# Editing a minibinder against a gas vesicle protein

The target is GvpL/GvpF, a gas vesicle synthesis protein from Actinomycetes; the sequence used here may be a single domain of it.

Target sequence: MTATYVYGLVAAGTTLPDDLVGLGPSGRVSLVEHDGVAAIVGDVPDRPLGTRDDLTAHEAVVDTVAAATTVLPMRFPAVVEDSQVVDELLAPHQDRFLRALEQLDGMVQYSLKGRYVEEVLLKEIVEEEPAVAELQERIRGVSEDASYYDRVKLGEIVAKAMEERRDVDANDILDRISPFAEQASPTTPPQPDEVVDIAFLVRRDGVEQFESEVEELGADTHEWLRLRLLGPLAPYDFVPAEE

The starting design is a 94-residue, three-helix minibinder: MTIEEELREMIRKLKRMLRELIRMFRKLMNNDDDDKEELKKEFKKKLEEFRDELREAADFFRDFKEFFPAEYDEYMKIFRPLHQFFIQYRILLL

Structure prediction before any mutation:
């Protein structure tokens, strides 16, 4: 067993936080330096990786480092043969890694998630969509068999209305918060009652203002929206593409 | 237990809960006697549990989408009808 786990990359000369616990048996986390770049490394368990605990441990190491300094996170799982950390990972890619570290310098990631207050959303759709109100009334007091088609149609129409409202509200939230971040990477959440799932790349010296604006948004929208802000995180969604 | 095994278990649980909800709904719609309000209360409770499980699966799945793109595609095909099922009954209970 001659493998090394790699959590991410930092600039040479970086001091790691004291409280890191890795996913290997010893929990040890250390640095392997080569020229301008260092790899954050640890032991690999003598078993296949792939549990939730494994991913959580990887993310905890990388996110703890990201809170203190610029880090280029590796994707879980990242296992390299011991002899290849320098020769195949660090040495051949010095320029690319240094440029990525420069691009991310002074930055952290935040994740903003938002969900509708479902009852409020559904009542608004019923009030504002005549087709929904008509179907709801037509179904009232009708047997299961006689209302089957209308009930299926109701679900389809309402889900579509929720998606359309989500698209509008998600763009409004993105526009409101984006001025306080350097970059944003939105994704479409799988459930229609989830409004936003946006990664923001935020300057470290701008975090207080960014958090304050998110807090104000939450206060302005609390009757119909529930927000959750996670961070500081490693900049997983802002790692420059390889080419 | 691997992340893939957890995802598959979550999907199986959602399918089992859906079958139970359909069964409970049919019992509720065909019931014209004294225990209808209790059945309605039980159905409401199970419907809320189903919603909570859908949300938990969505959160779990988003965290691991990059590792399981084929499962993500299958989940998306399953997820939308499950949510539409929830909506059709949720609105009737408003």
């Amino acid at each position: 067993m001659t493998a090394t786990y790699v959590y991410g990359l930092v600039a040479a000369g970086t001091t790691l936080p004291d409280d890191l616990v890795g996913l290997g048996p010893s929990g040890r986390v250390s640095l392997v330096e080569h020229d301008g770049v260092a790899a954050i490394v640890g032991d690999v368990p003598d078993r296949p990786l792939g549990t939730r605990d494994d991913l959580t441990a990887h993310e905890a190491v990388v996110d703890t480092v990201a809170a203190a300094t610029t880090v280029l996170p590796m994707r879980f799982p990242a296992v390299v043969e011991d002899s290849q950390v320098v020769d195949e990972l660090l040495a051949p890619h010095q320029d690319r890694f240094l440029r990525a570290l420069e691009q991310l310098d002074g930055m952290v990631q935040y994740s903003l998630k938002g969900r509708y207050v479902e009852e409020v959303l559904l009542k608004e759709i019923v009030e504002e969509e005549p087709a929904v109100a008509e179907l709801q009334e037509r179904i009232r007091g009708v047997s299961e068999d006689a209302s089957y088609y209308d009930r299926v149609k109701l679900g389809e129409i309402v889900a579509k209305a929720m998606e359309e409202r989500r698209d509008v509200d998600a763009n409004d939230i993105l526009d409101r918060i984006s001025p306080f971040a350097e970059q944003a990477s939105p994704t479409t959440p799988p459930q229609p009652d989830e409004v936003v799932d946006i990664a923001f790349l935020v300057r470290r010296d701008g975090v207080e203002q960014f958090e304050s604006e998110v807090e104000e948004l939450g206060a302005d929208t609390h009757e119909w929206l529930r927000l959750r802000l996670l961070g500081p995180l490693a900049p997983y969604d802002f790692v420059p593409a390889e080419e | 237990m691997t992340i893939e095994e957890e995802l598959r278990e979550m999907i199986r649980k959602l399918k089992r809960m859906l079958r139970e909800l359909i069964r409970m709904f049919r019992k509720l719609m065909n019931n014209d006697d004294d225990d209808k309000e209790e059945l309605k209360k039980e159905f409401k409770k199970k419907l809320e549990e189903f919603r909570d499980e859908l949300r938990e699966a969505a959160d779990f799945f988003r965290d691991f989408k990059e590792f399981f793109p084929a499962e993500y595609d299958e989940y998306m095909k399953i997820f939308r009808p499950l949510h539409q099922f929830f909506i059709q009954y949720r609105i009737l209970l408003l």

The site spans helices, strands and loops of the target, including the helical stretch from Glu144 to Met162, strand residues Lys113 and Arg115, and the loop from Pro189 to Glu194.

All structures and binding effects here come from computation rather than experiment. Each trial edits the binder and is compared with the current lead, initially the starting design.

## Trial 1: R51A/L54F

What happens when helix 2 trades a charge for alanine and gains a ring? Binder Arg51 only grazes target Glu118, and binder Leu54 grazes target Gln191.

The pair is predicted to impair binding. Phe54 settles against target Gln191, but Ala51 has no lasting partner, and helix 3 loses packing against target Glu118 and Leu122, which may outweigh the gain.

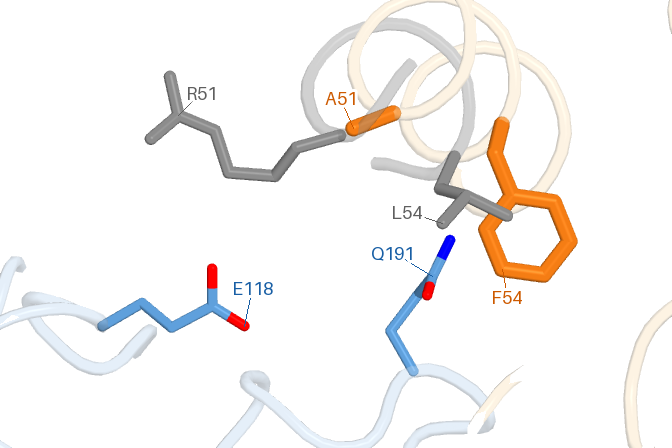
R51A and L54F beside target Glu118 and Gln191, with old side chains gray, new ones orange and target residues blue. These views use one predicted model apiece and draw its polar contacts as dashes; the discussion ignores those that don't recur across predictions.

## Trial 2: F25Y/L54D

How do two more polar side chains fare? Phe25, in helix 1, rests against target Glu144 and Arg151, while Leu54 skims target Gln191.

This design is expected to be a weaker binder. Asp54 hydrogen-bonds to target Gln191, but Tyr25 makes no steady contact, and packing against target Leu55, Phe76 and Pro190 disappears. A polar bond may be poor compensation for that nonpolar surface.

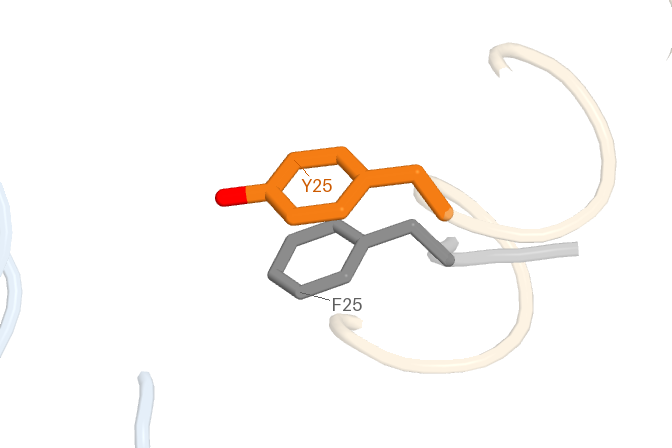
F25Y, with the old binder overlaid on the new pose and no target residue near enough to draw.

## Trial 3: F25Y/M29K/R62K

What if Tyr25 comes with two lysines? In helix 1, Phe25 touches target Glu144 and Arg151, and Met29 touches target Ser143 and Glu144. Arg62, in helix 2, meets target Pro190 and forms a salt bridge with Asp197.

The edits are expected to reduce affinity sharply. Tyr25 hydrogen-bonds to target Glu144, but Lys29 hardly reaches it, and Lys62 keeps only the proline contact. Binder Arg26 also loses its bridge to target Glu144. These scattered losses may add up, and no single edit can be blamed.

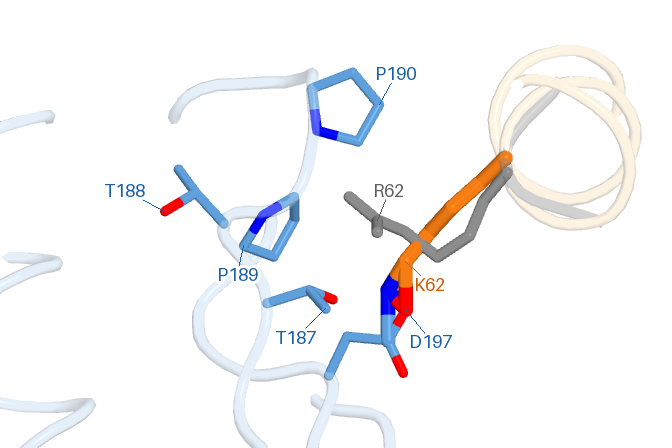
R62K near target Pro189, Pro190 and Asp197.

## Trial 4: M1Q/Q84N

Does the length of an amide side chain matter? Gln84, in helix 3, lies against target Gly155, Glu156 and Ala159. Terminal Met1 just brushes target Thr51.

Binding is predicted to be impaired. Gln1 is as peripheral as methionine was, while Asn84 only skims target Gly155 and Ala159. Being one carbon shorter, it probably cannot cover this helix face.

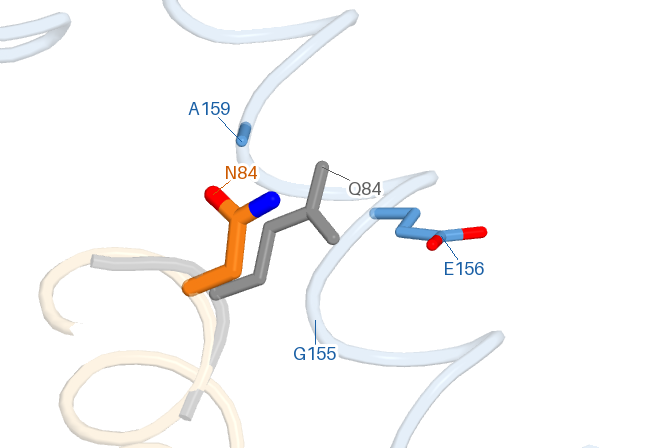
Q84N opposite target Gly155, Glu156 and Ala159.

## Trial 5: F86Y/I91V

What do an added hydroxyl and a trimmed side chain do in helix 3? Phe86 leans on target Glu118. Ile91 nestles among target Leu122, Val126, Leu154 and Val158, and its backbone hydrogen-bonds to Gln136.

Together they are expected to enhance affinity, and this design becomes the current lead. Tyr86 adds a hydrogen bond to target Glu118, a plausible source of the gain, since a hydroxyl suits a carboxylate. Val91 retains target Gln136, Leu154 and Val158 but gives up Leu122 and Val126.

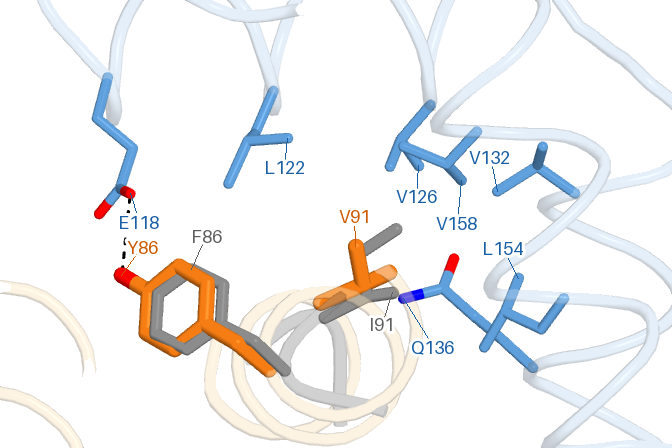
F86Y and I91V with target Glu118, Leu122, Gln136, Leu154 and Val158.

## Trial 6: M10I/I87E

How does an acid fare in place of Ile87? That helix 3 residue sits against target Val158 and Met162, while Met10, in helix 1, grazes target Arg52.

The result is expected to be a much weaker binder. Ile10 has no stable partner, and Glu87 scarcely reaches target Met162. The likely cost is placing a carboxylate, which prefers water, against a greasy patch.

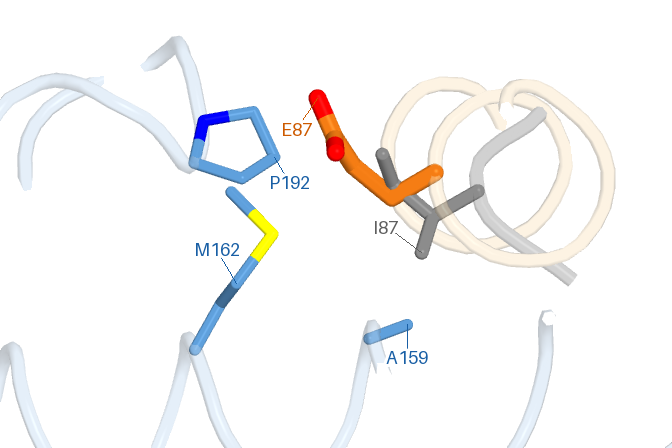
I87E near target Ala159, Met162 and Pro192, with the old binder overlaid on the new pose.

## Trial 7: R62D/F64I

What follows a charge reversal at position 62? In the current lead, Arg62 touches target Pro190 and bridges Glu194 and Asp197, but sits near the positive Lys113. Binder Phe64 contacts target Leu55.

Predicted affinity is essentially unchanged, so the lead stays. Asp62 pairs with target Lys113 but faces the two acids, and binder Lys65 takes over the bridge to target Asp197. Ile64 only brushes target Leu55. This mixed-charge surface seems to accommodate either sign.

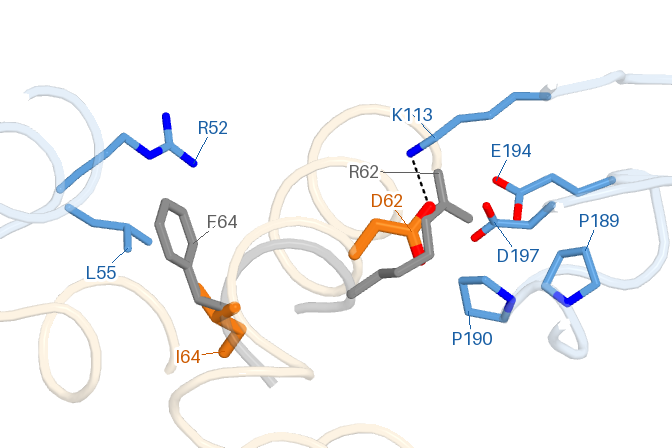
R62D and F64I with target Leu55, Lys113, Glu194 and Asp197.

## Trial 8: Q84H/Y89G

What if helix 3 gains one ring and loses another? Gln84 contacts target Gly155 and Glu156, and Tyr89 hydrogen-bonds to target Arg151.

The combination is predicted to impair binding. His84 keeps those contacts and adds target Ala159, but Gly89 touches nothing steadily, and binder Val91 slips off target Val158. Glycine may loosen the helix as well as removing a side chain.

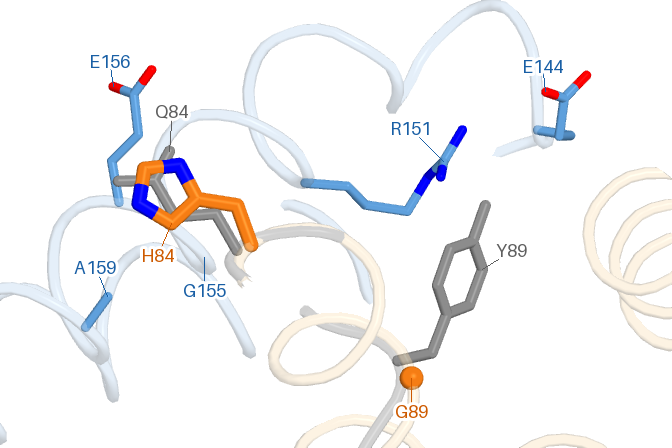
Q84H and Y89G with target Arg151, Gly155, Glu156 and Ala159.

## Trial 9: I22R/D63E

How does the interface respond to a new charge and a longer acid? Ile22, in helix 1, grazes target Glu144, and Asp63, in helix 2, pairs with target Lys113.

No real change in binding is predicted, and neither edit is kept. Arg22 forms a salt bridge with target Glu144, while Glu63 loses its own and sits near the like-charged target Glu59. The effects may cancel.

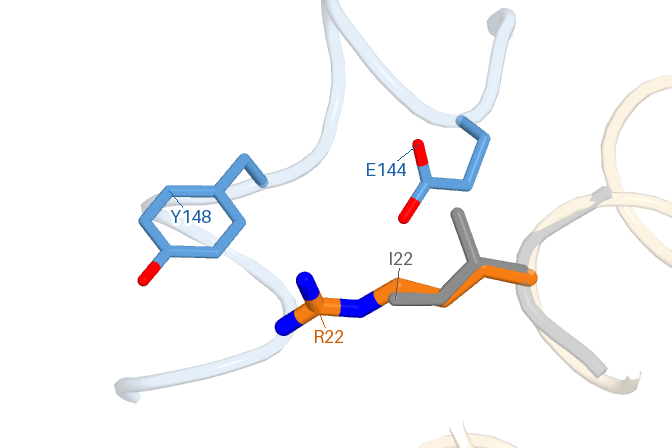
I22R near target Glu144 and Tyr148.

## Trial 10: T2R/E66D/I87M

What does methionine do at position 87, alongside two peripheral edits? Ile87 contacts target Val158 and Met162. Binder Thr2 and Glu66 only skim target Gly50 and Arg75, respectively.

Affinity is expected to hold level, leaving the lead in place. Met87 keeps both partners and reaches target Leu122, consistent with this patch accepting different hydrophobic shapes. Arg2 hydrogen-bonds to the backbone of target Leu49, and Asp66 stays marginal.

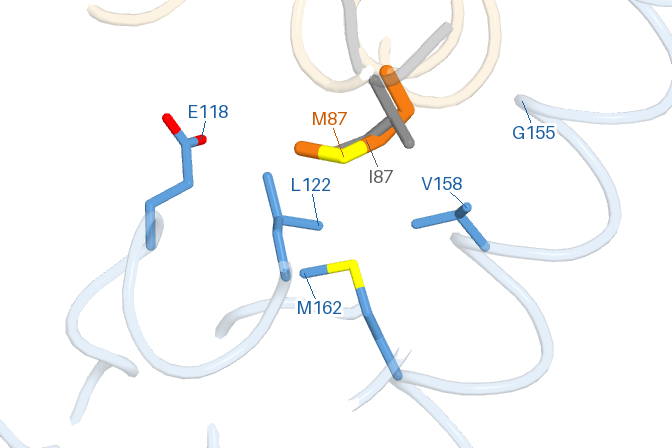
I87M with target Leu122, Val158 and Met162.

## Trial 11: F67Y/L94I

What comes of two conservative swaps? Phe67, in helix 2, lies against target Leu55 and Phe76, and terminal Leu94 against target Leu122.

This design is expected to bind about as well as the current lead, which stays. Both new residues preserve the packing, and Tyr67 adds a hydrogen bond to the backbone of target Phe76. That bond may merely replace one to water.

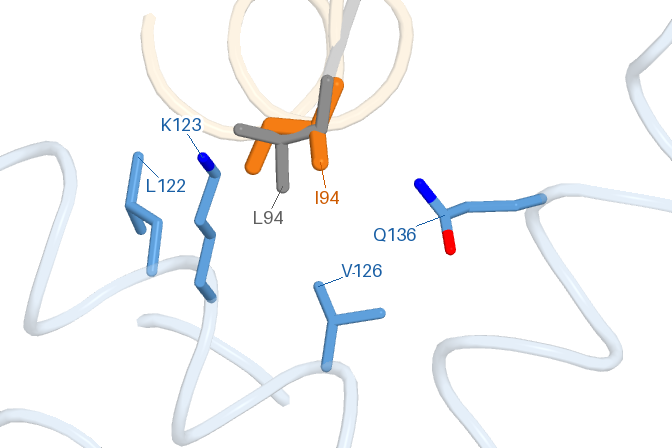
L94I near target Leu122, Lys123 and Val126.

## Trial 12: R55D/Y89F

What happens when one charge flips and a hydroxyl goes? Binder Arg55, in helix 2, bridges target Glu118 and Asp193 but presses against the positive Arg115. Tyr89 hydrogen-bonds to target Arg151.

The pair is predicted to improve binding and is carried forward. Asp55 forms a salt bridge with target Arg115 and a hydrogen bond with Gln191, while binder Arg51 picks up target Asp193. Phe89 only grazes target Arg151. Turning repulsion into attraction probably explains the gain, though neither edit is tested alone.

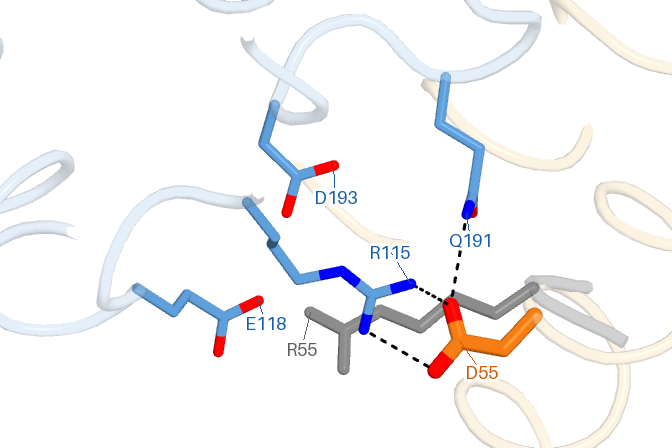
R55D among target Arg115, Glu118, Gln191 and Asp193.

## Trial 13: D63P/F67R

How does helix 2 respond to a proline and an arginine? Asp63 now pairs with target Arg52 and touches target Leu55, while Phe67 contacts target Leu55 and Phe76.

Predicted binding stays about the same, and the lead stands. Pro63 has no regular partner, and Arg67 trades the ring's packing for a hydrogen bond to the backbone of target Phe76. The contacts do not explain why these losses cost so little.

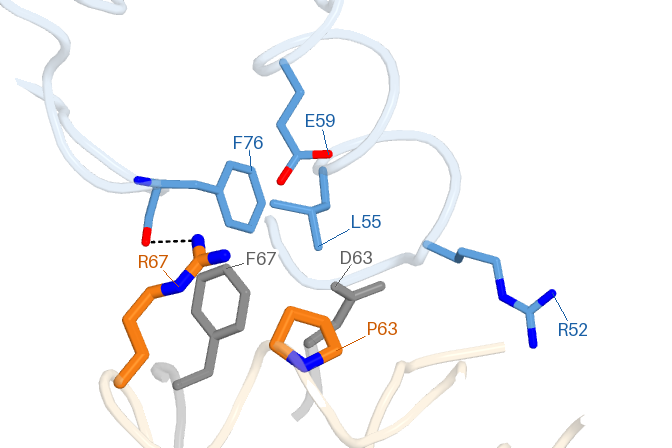
D63P and F67R with target Arg52, Leu55, Glu59 and Phe76.

## Trial 14: E6Q/Q88Y/F89E

What if the residues facing target Arg151 become a tyrosine and an acid? Binder Gln88 hydrogen-bonds to both its side chain and its backbone, and Phe89 brushes it. In helix 1, Glu6 pairs with target Arg52.

These edits are expected to reduce affinity. Tyr88 still bonds to the side chain of target Arg151 but not its backbone, and neither Gln6 nor Glu89 finds a steady partner. Binder Gln84 also loses its packing, suggesting that helix 3 sits less snugly.

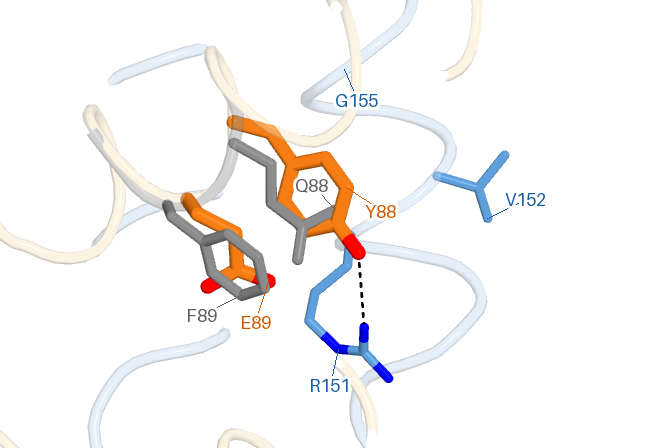
Q88Y and F89E with target Arg151, Val152 and Gly155.

## Trial 15: F25Y/R26K/F67L

How does Tyr25 fare with different companions? Phe25 touches target Glu144 and Arg151, binder Arg26 bridges target Glu144 and Asp145, and Phe67 contacts target Leu55 and Phe76.

This design is expected to be a stronger binder and becomes the current lead. Tyr25 keeps both partners, Lys26 bridges only target Asp145, and Leu67 retains only target Phe76. Binder Ile22 and Leu94 gain packing on target Glu144 and Leu122, respectively. The cause is unclear, and F25Y also appears in two designs predicted to be weaker.

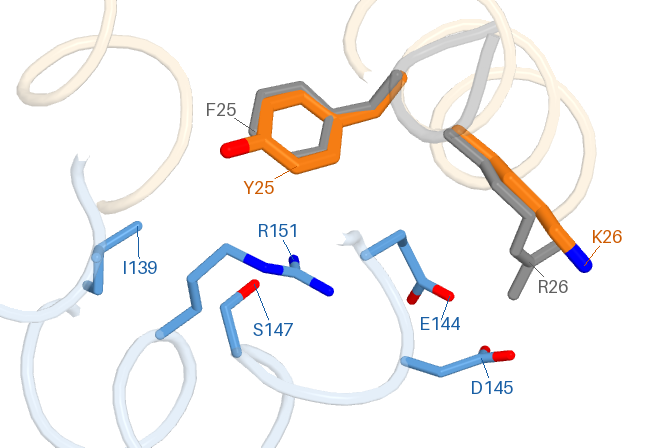
F25Y and R26K near target Glu144, Asp145 and Arg151.

## Trial 16: A58V/Q88A

What happens when one side chain grows and another shrinks? Ala58, in helix 2, sits against target Pro190 and Gln191, and Gln88 hydrogen-bonds to target Arg151.

The edits are predicted to impair binding, so the lead stays. Val58 keeps the same neighbors, while Ala88 touches target Leu154 and makes no bond to Arg151. As with Tyr88, losing the bond to that arginine's backbone is a plausible cause.

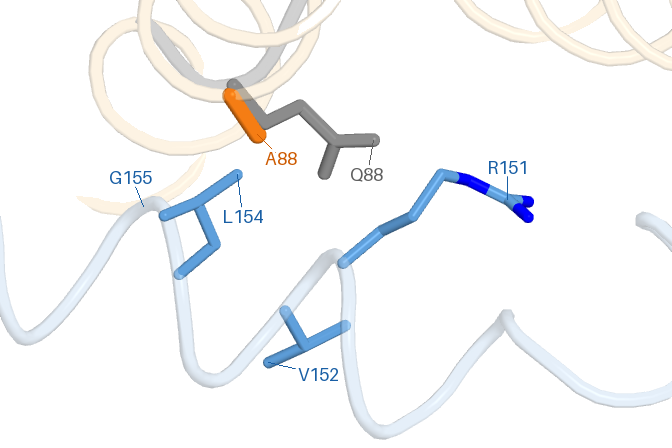
Q88A with target Arg151, Val152, Leu154 and Gly155.

## The final design

The best design comes from trial 15 and carries F25Y/R26K/R55D/F67L/F86Y/Y89F/I91V. It is expected to be a much stronger binder than the start, and its interface is predicted with confidence.

Final sequence: MTIEEELREMIRKLKRMLRELIRMYKKLMNNDDDDKEELKKEFKKKLEEFRDELDEAADFFRDFKELFPAEYDEYMKIFRPLHQFYIQFRVLLL

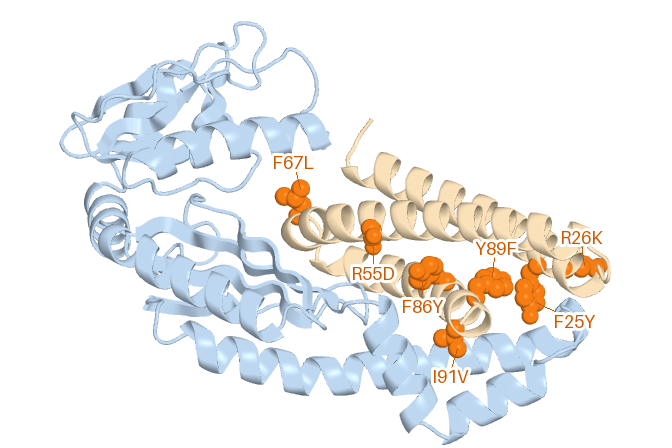
The final complex, with the target pale blue, the binder pale orange and side chains that differ from the start as orange spheres.

## What this target wants

Because edits come in groups, preferences at single positions remain inferences. Along helix 3, the predictions favor hydrophobic residues at binder positions 87 and 91, facing target Leu154, Val158 and Met162. They also favor Tyr86 bonding to target Glu118, Gln88 gripping Arg151, and Gln84 covering Gly155 and Glu156.

In helix 2, they favor an acid at binder position 55, opposite target Arg115, with Arg51 serving the nearby target acids. Positions 62, 63 and 67 appear more tolerant. In helix 1, the favored design holds an aromatic ring at 25 and a positive charge at 26, beside target Glu144 and Asp145.

The predictions argue against a charge at binder position 87, a shorter amide at 84, replacing Gln88, and glycine or glutamate at 89. A new hydrogen bond or salt bridge does not by itself ensure a predicted gain, especially when existing contacts are lost along the way.